The starting design is a nanobody that lays its long CDR3 along a strand of an acyl-CoA thioesterase domain-containing protein from an unclassified Rhodococcus, with CDR1 and CDR2 over the neighboring helix. All structures and binding outcomes here are computed predictions, not measurements.

Target: MDDDTVVDAPIRRFWFRAEPLGHSAPQNLHRAIVAFASDRSLLPVIAKTRGDLGSAGEQKVASVDHALWFHQDVQIGEWLLYVQDSPHSAARGLGTARGLIYSCTGDLIATVTQQGFRQ

Starting nanobody: QVQLVESGGGVVQPGRSLRLSCAASGSIDSDYFMGWYRQAPGKQRELVASIFTSHISTNYADSVKGRFTISRDNSKNTMYLQMNSLKPEDTAVYYCYAFSAFHIVEGRGFLRIYWGQGTQVTVSS

The two are predicted to dock like this:
Amino acid sequence: MDDDTVVDAPIRRFWFRAEPLGHSAPQNLHRAIVAFASDRSLLPVIAKTRGDLGSAGEQKVASVDHALWFHQDVQIGEWLLYVQDSPHSAARGLGTARGLIYSCTGDLIATVTQQGFRQ
Amino acid sequence: QVQLVESGGGVVQPGRSLRLSCAASGSIDSDYFMGWYRQAPGKQRELVASIFTSHISTNYADSVKGRFTISRDNSKNTMYLQMNSLKPEDTAVYYCYAFSAFHIVEGRGFLRIYWGQGTQVTVSS
Repeated sequence: MDDDTVVDAPIRRFWFRAEPLGHSAPQNLHRAIVAFASDRSLLPVIAKTRGDLGSAGEQKVASVDHALWFHQDVQIGEWLLYVQDSPHSAARGLGTARGLIYSCTGDLIATVTQQGFRQ
Repeated sequence: QVQLVESGGGVVQPGRSLRLSCAASGSIDSDYFMGWYRQAPGKQRELVASIFTSHISTNYADSVKGRFTISRDNSKNTMYLQMNSLKPEDTAVYYCYAFSAFHIVEGRGFLRIYWGQGTQVTVSS
């Protein structure tokens, strides 16, 4: 029988990192790079949830906002796992993407949300 | 291969202005993140200002808000830092940086980071 509570949304997962920054790099530089990478990669999950993956080049999805919370320090030179879904997506209009970023040891580093608008 | 070349540093009196430039050469994606950090002798590195090309978004350290302005000229692949009302505390080597395009291949994404060599700013009478 149907569980009735949550729409199954596609999950998108990938690993990412940058080159090591060296011992003297400040934490806020590590965090800036994570924020950049998290922003650059999140919108496609909205299109995936809508089933539009095959025509990605024809889609007009633009970022409306992007919010990110760090829960602990991060090392961008080590592999991080970005797990994304889109809990709300309509054929047109506002869609929401979210993500969780984990260290390679499974610690939650950051929580991400982004809204995108499709015409 | 991307090279970042800073210019515009120098020695100035307190209260004066300088404009730093960071020119990027080579293959750089139209969607990238650039910024400035600085390091004074005996101090930790400090992020000063950053600009996202994919958003109309700028960020500033509290110590420079209202005095420094970051901007970018896309036609010249050049980023600027206008530094007004300079104080002795602003004395440091200023470095620009940029991130490469971010592409995911076979479930993995890798960011390259490009650094300038730095330009000295000294504020003293």

Numbering runs sequentially along each chain, without an antibody scheme. The binder's G107, G109 and L111 form backbone hydrogen bonds with target W15, R17 and E19. Binder F33 and F99 rest on the helix around target F36, while F102 reaches both helix and strand. Polar contacts come from binder D31, which forms a salt bridge with target R40, and H55, which hydrogen-bonds to target D39 and S63.

## Variant 1: CDR3 along the strand

G109N+L111F scores below the starting design, which is the first running best. Both original residues pair with the target backbone, and L111 also touches target A18 and F36. Larger side chains may crowd this pairing, but the variant has no reliable binding pose to inspect.

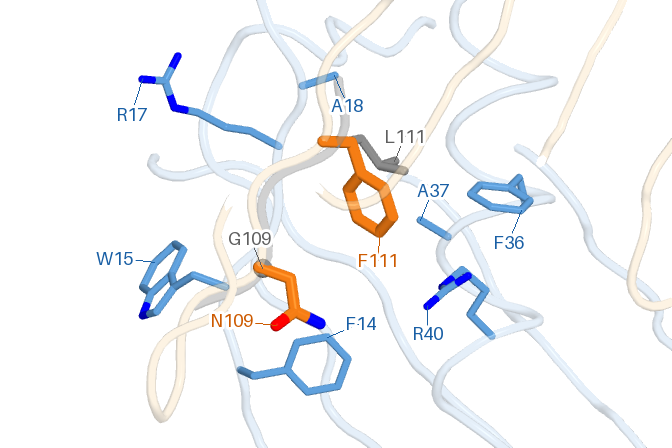
Binder L111F and G109N near target W15, R17, A18 and F36, with old side chains gray, new ones orange and target residues blue. The close-ups each come from a single predicted structure, whose polar contacts are dashed; the text goes by what most predictions agree on, which may be fewer bonds.

## Variant 2: CDR2 and CDR3

H55G+I104L+G109P scores far below the running best, and its placement is uncertain. Glycine removes the histidine's hydrogen bonds, and leucine reshapes the contact with target F14. Proline has no backbone NH to donate, so it plausibly disrupts pairing with target W15 and R17.

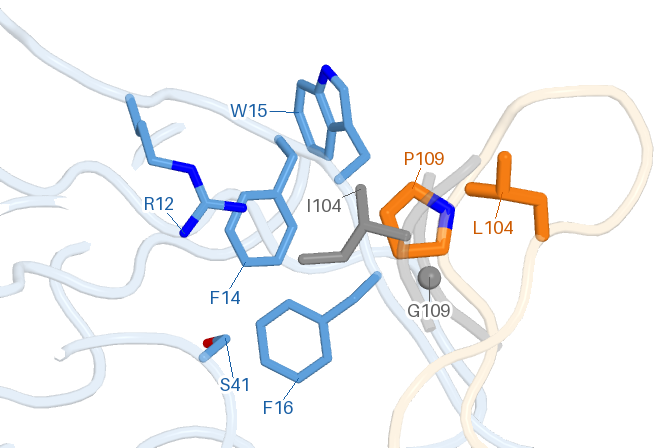
G109P and I104L beside target F14, W15 and F16.

## Variant 3: positions 31, 107 and 110

With D31E+G107H+F110E, the design scores below the running best and has no dependable pose. The mutations lengthen the acid facing target R40, add a ring beside target W15, and replace a phenyl group lying over target R17, A18 and E19. That last change risks repulsion from E19, though it is not isolated.

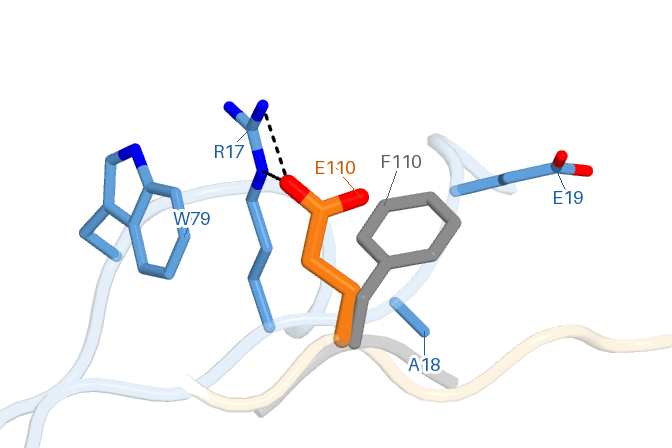
F110E with target R17, A18, E19 and W79.

## Variant 4: positions 33 and 107

F33Y+G107I scores far below the running best, with no clear docking arrangement. Tyrosine adds a hydroxyl to the ring against target A32 and F36, while isoleucine puts a branched side chain where glycine bonds to target W15. Either could disturb the fit.

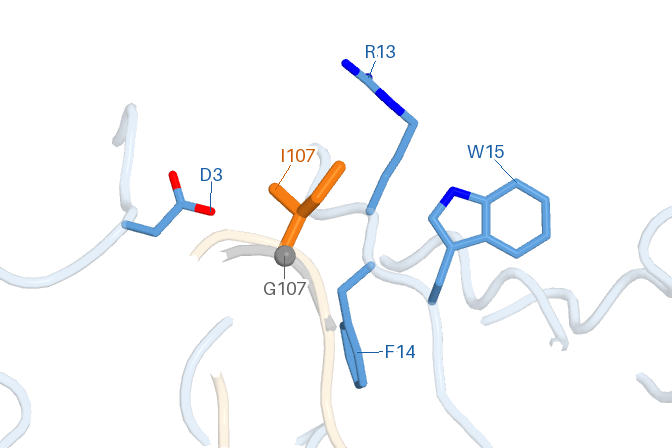
G107I near target R13, F14 and W15.

## Variant 5: CDR1

The pair D31E+F33I scores far below the running best. Glutamate keeps the charge that suits target R40 but changes its reach, and isoleucine removes the flat ring against target A32 and F36. Geometry may matter here as much as chemical class, although no trustworthy pose confirms it.

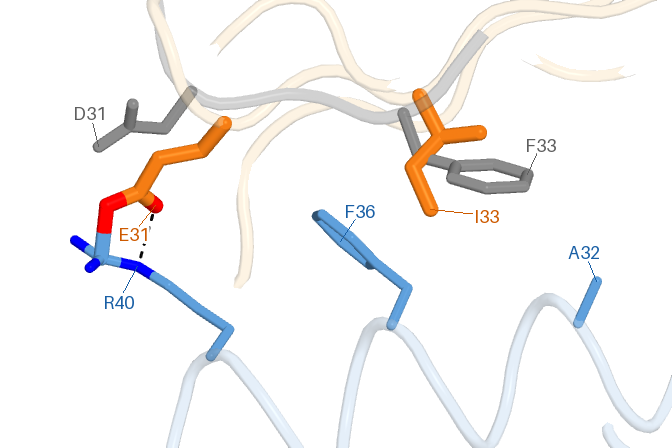
D31E and F33I facing target A32, F36 and R40.

## Variant 6: positions 55, 99 and 110

H55K+F99Q+F110G scores far below the running best and finds no settled position. Lysine replaces the histidine at target D39, glutamine brings an amide to nonpolar target I33 and F36, and glycine uncovers target R17 through E19. The loss of aromatic packing is a likely contributor.

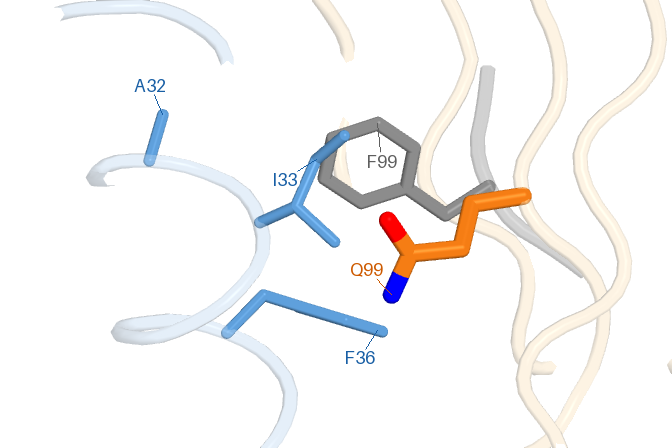
F99Q beside target A32, I33 and F36.

## Variant 7: rings on the helix

F33W+F99Y scores level with the running best and is not kept. Binder Y99 touches target I33 and F36 as phenylalanine does, while W33 keeps target F36 but loses A32. Binder H55 also stops packing against target S63. The helix appears to accommodate these larger rings without a net benefit.

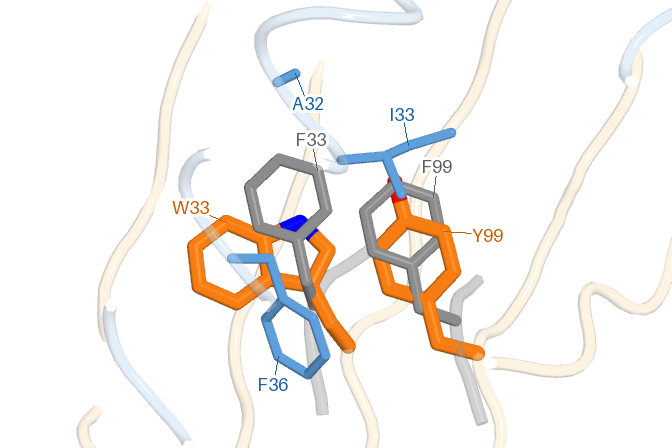
F99Y and F33W against target A32, I33 and F36.

## Variant 8: within CDR3

F99N+G109N+F110Y scores below the running best, and its binding mode is unresolved. Asparagines replace both the ring on target I33 and F36 and the glycine paired with the strand, while position 110 gains a hydroxyl. Their separate effects are unknown.

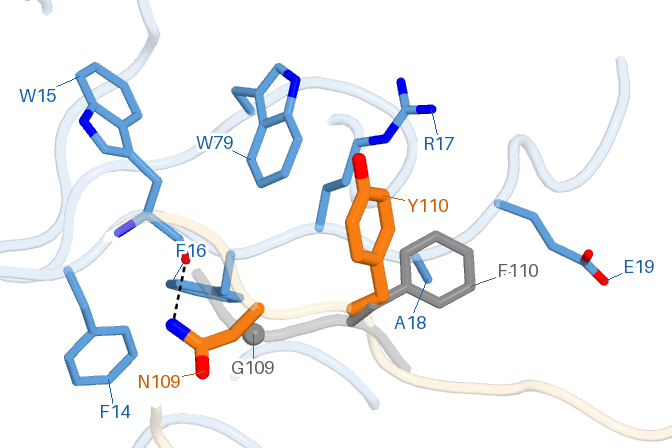
G109N and F110Y along target W15 through E19.

## Variant 9: positions 31, 102 and 109

Combining D31I+F102T+G109L scores below the running best, with no credible pose. Isoleucine cannot form the salt bridge to target R40, and leucine adds bulk at the strand. Threonine is probably too small to fill phenylalanine's place among target F14, F16, A37 and S41.

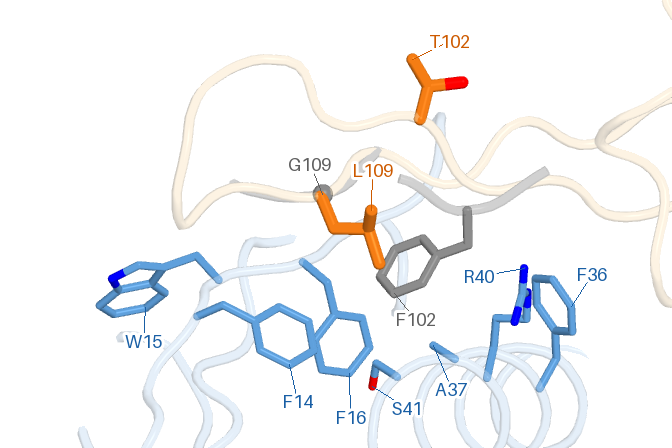
G109L and F102T near target F14, F16, A37 and S41.

## Variant 10: positions 99 and 111

F99Y+L111R scores far below the running best and cannot be placed reliably. Because F99Y is tolerated in variant 7, suspicion falls on the arginine, which would bring a charge to the nonpolar site where leucine meets target A18 and F36.

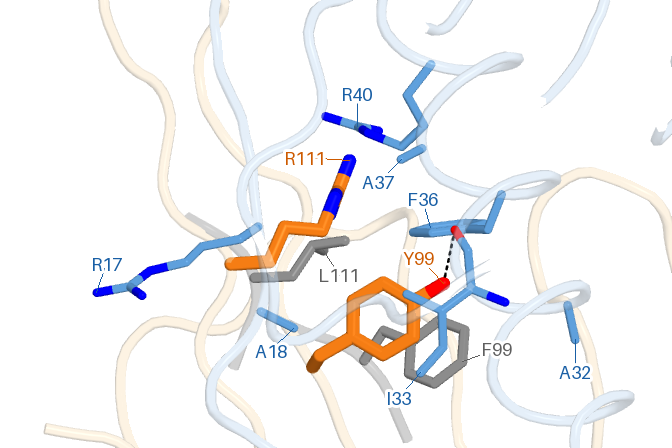
L111R and F99Y around target A18, I33 and F36.

## Variant 11: positions 32, 99 and 107

Y32R+F99Y+G107S scores far above the running best and replaces it, carrying all three mutations forward. Binder Y99 leaves target F36, keeps I33, reaches A18 and L21, and hydrogen-bonds to the E19 backbone. Tyrosine suits such a site, offering a ring for packing and a hydroxyl for bonding. Binder S107 preserves the backbone bond to target W15, and R32, like the tyrosine before it, only grazes target F36.

Elsewhere, binder F33 gains target L29 and I33, and Y37 bonds to the target L21 backbone, while binder D31, H55 and I113 each give up some packing. This rearrangement may explain the gain, but F99Y does not produce it in variant 7, so no single mutation earns the credit.

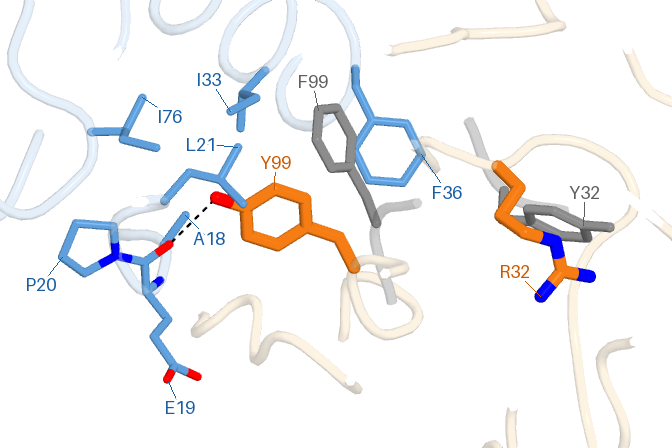
F99Y and Y32R with target A18, E19, L21, I33 and F36.

## Variant 12: positions 55 and 104

H55S+I104M scores about even with the running best and is set aside. Methionine packs against target F14 as isoleucine does. Serine loses the histidine's bond to target D39 and its contact with H66. Binder D29 gains packing on target R40, while binder L47 loses target P26 and L29. The histidine's contacts seem dispensable in this combination.

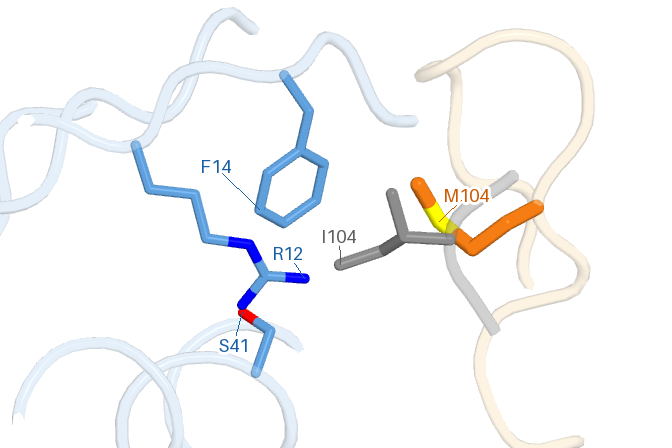
I104M beside target R12, F14 and S41.

## Variant 13: positions 109 and 113

G109S+I113L scores above the running best, and both mutations are carried forward. Serine keeps the backbone bonds to target W15 and R17. Leucine, like isoleucine, bonds through its backbone to target E19 and packs on E19 and L21. Binder D31 regains packing on target R40 and F52 meets target D39, while Y37 loses its hydrogen bond.

The contacts do not clearly explain the gain. Serine is less flexible than glycine and may steady the paired strand.

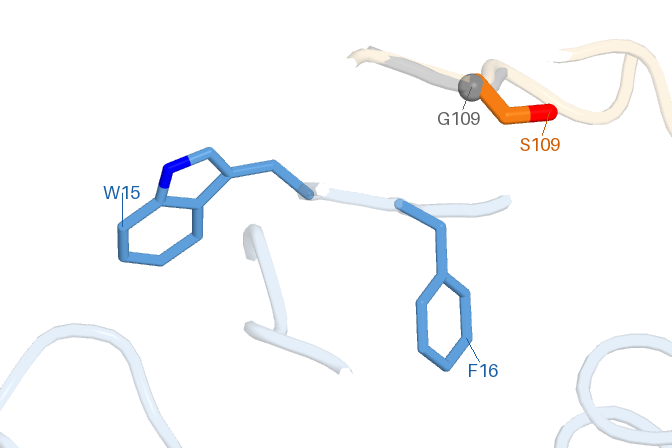
G109S next to target W15 and F16.

## Variant 14: positions 29, 104 and 108

D29A+I104L+R108S scores below the running best. Alanine removes the salt bridge that binder D29 now makes with target R40. Leucine still touches target F14, and serine keeps target W79 while adding W15. The missing charge pair is a plausible cause, though binder F102 also loses target A37.

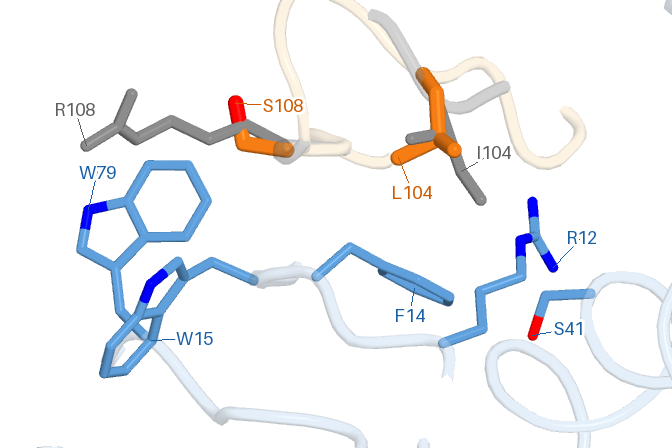
I104L and R108S near target F14, W15 and W79.

## Variant 15: positions 33, 52 and 99

F33W+F52Y+Y99L scores far below the running best, without a convincing pose. Larger side chains replace both phenylalanines around target F36, and leucine cannot supply tyrosine's hydrogen bond to the target E19 backbone. The earlier tolerance of F33W points toward the other mutations, although the interface has since shifted.

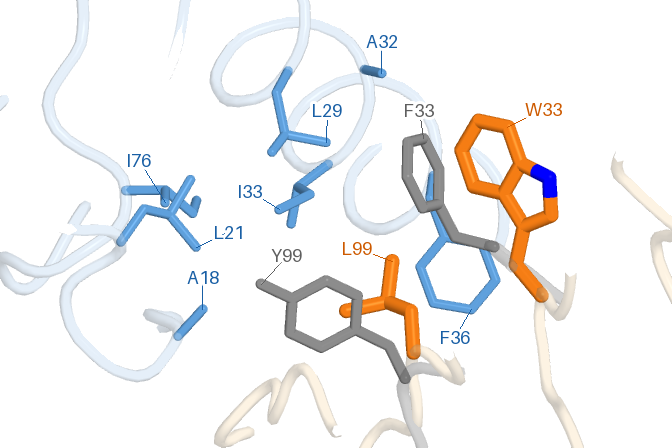
Y99L and F33W with target A18, L21, I33 and F36.

## Variant 16: positions 31 and 110

D31I+F110I scores below the running best. Binder I31 escapes aspartate's unfavorable proximity to target D39 but no longer touches R40. Binder I110 keeps target R17 and gains W79, yet loses A18 and E19, suggesting that a flat ring covers this strand better. The binder's D29 salt bridge also disappears and its R32 approaches the like-charged target R40, so the cost may be shared.

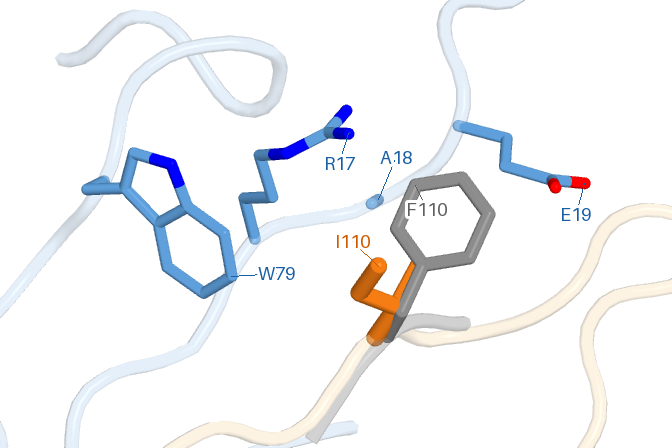
F110I over target R17, A18, E19 and W79.

## Variant 17: positions 50, 99 and 107

S50N+Y99H+S107H scores far below the running best, and its pose is indeterminate. Asparagine enlarges a residue that just brushes target L29. Histidine at 99 may be too short to reach the target E19 backbone, and at 107 it adds bulk beside target W15.

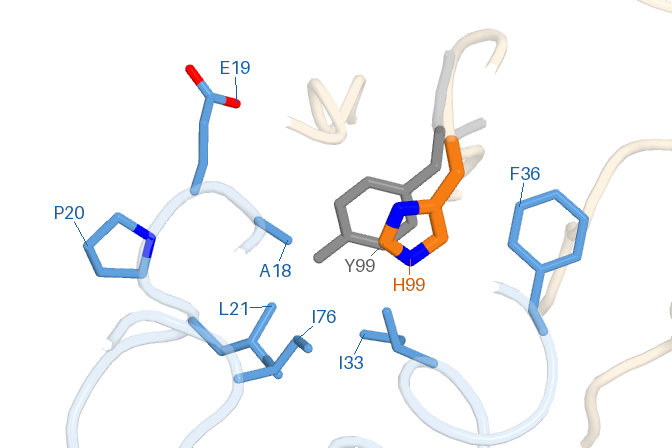
Y99H among target A18, E19, L21 and I33.

## Variant 18: positions 108 and 109

R108V+S109R scores below the running best. Valine retains target W79 and adds W15. Binder R109 keeps its backbone bonds and packs on target F14, but brings its positive charge near target R12. Binder I104 loses F14, and S107 loses its bond to W15. The strand pairing can evidently hold a long side chain at 109, though perhaps at its neighbors' expense.

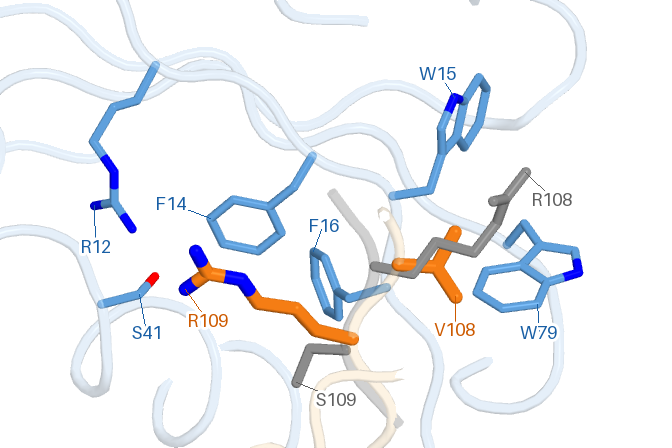
S109R and R108V near target R12, F14, W15 and W79.

## What the target asks of a binder

The best design is variant 13, carrying Y32R+F99Y+G107S+G109S+I113L. It scores far above the start, with a moderately confident predicted interface.

Final nanobody: QVQLVESGGGVVQPGRSLRLSCAASGSIDSDRFMGWYRQAPGKQRELVASIFTSHISTNYADSVKGRFTISRDNSKNTMYLQMNSLKPEDTAVYYCYAYSAFHIVESRSFLRLYWGQGTQVTVSS

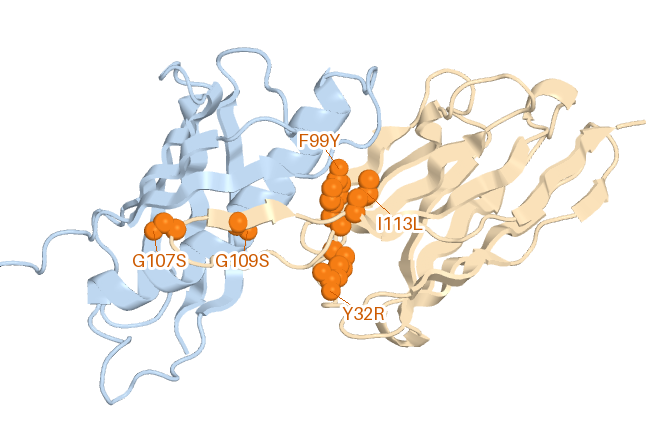
The whole final complex, with the target pale blue, the binder pale orange and the side chains that differ from the start as orange spheres.

The predictions favor a CDR3 that pairs its backbone with target W15, R17 and E19. Small serines suit binder positions 107 and 109, with phenylalanine at 110 covering the strand and leucines at 111 and 113 against target A18, F36 and L21.

Aromatic side chains carry much of the remaining interface: binder F33 on the helix, F102 among target F14, F16, A37 and S41, and Y99 linking target I33 to the E19 backbone. An acid at binder position 29 complements target R40. Positions 55 and 104 appear more forgiving.

The predictions discourage bulk at binder 107, proline or large side chains at 109, charge at 111, and the loss of rings at 33, 99, 102 or 110. Because the mutations always come in combination, these preferences remain inferences about individual positions.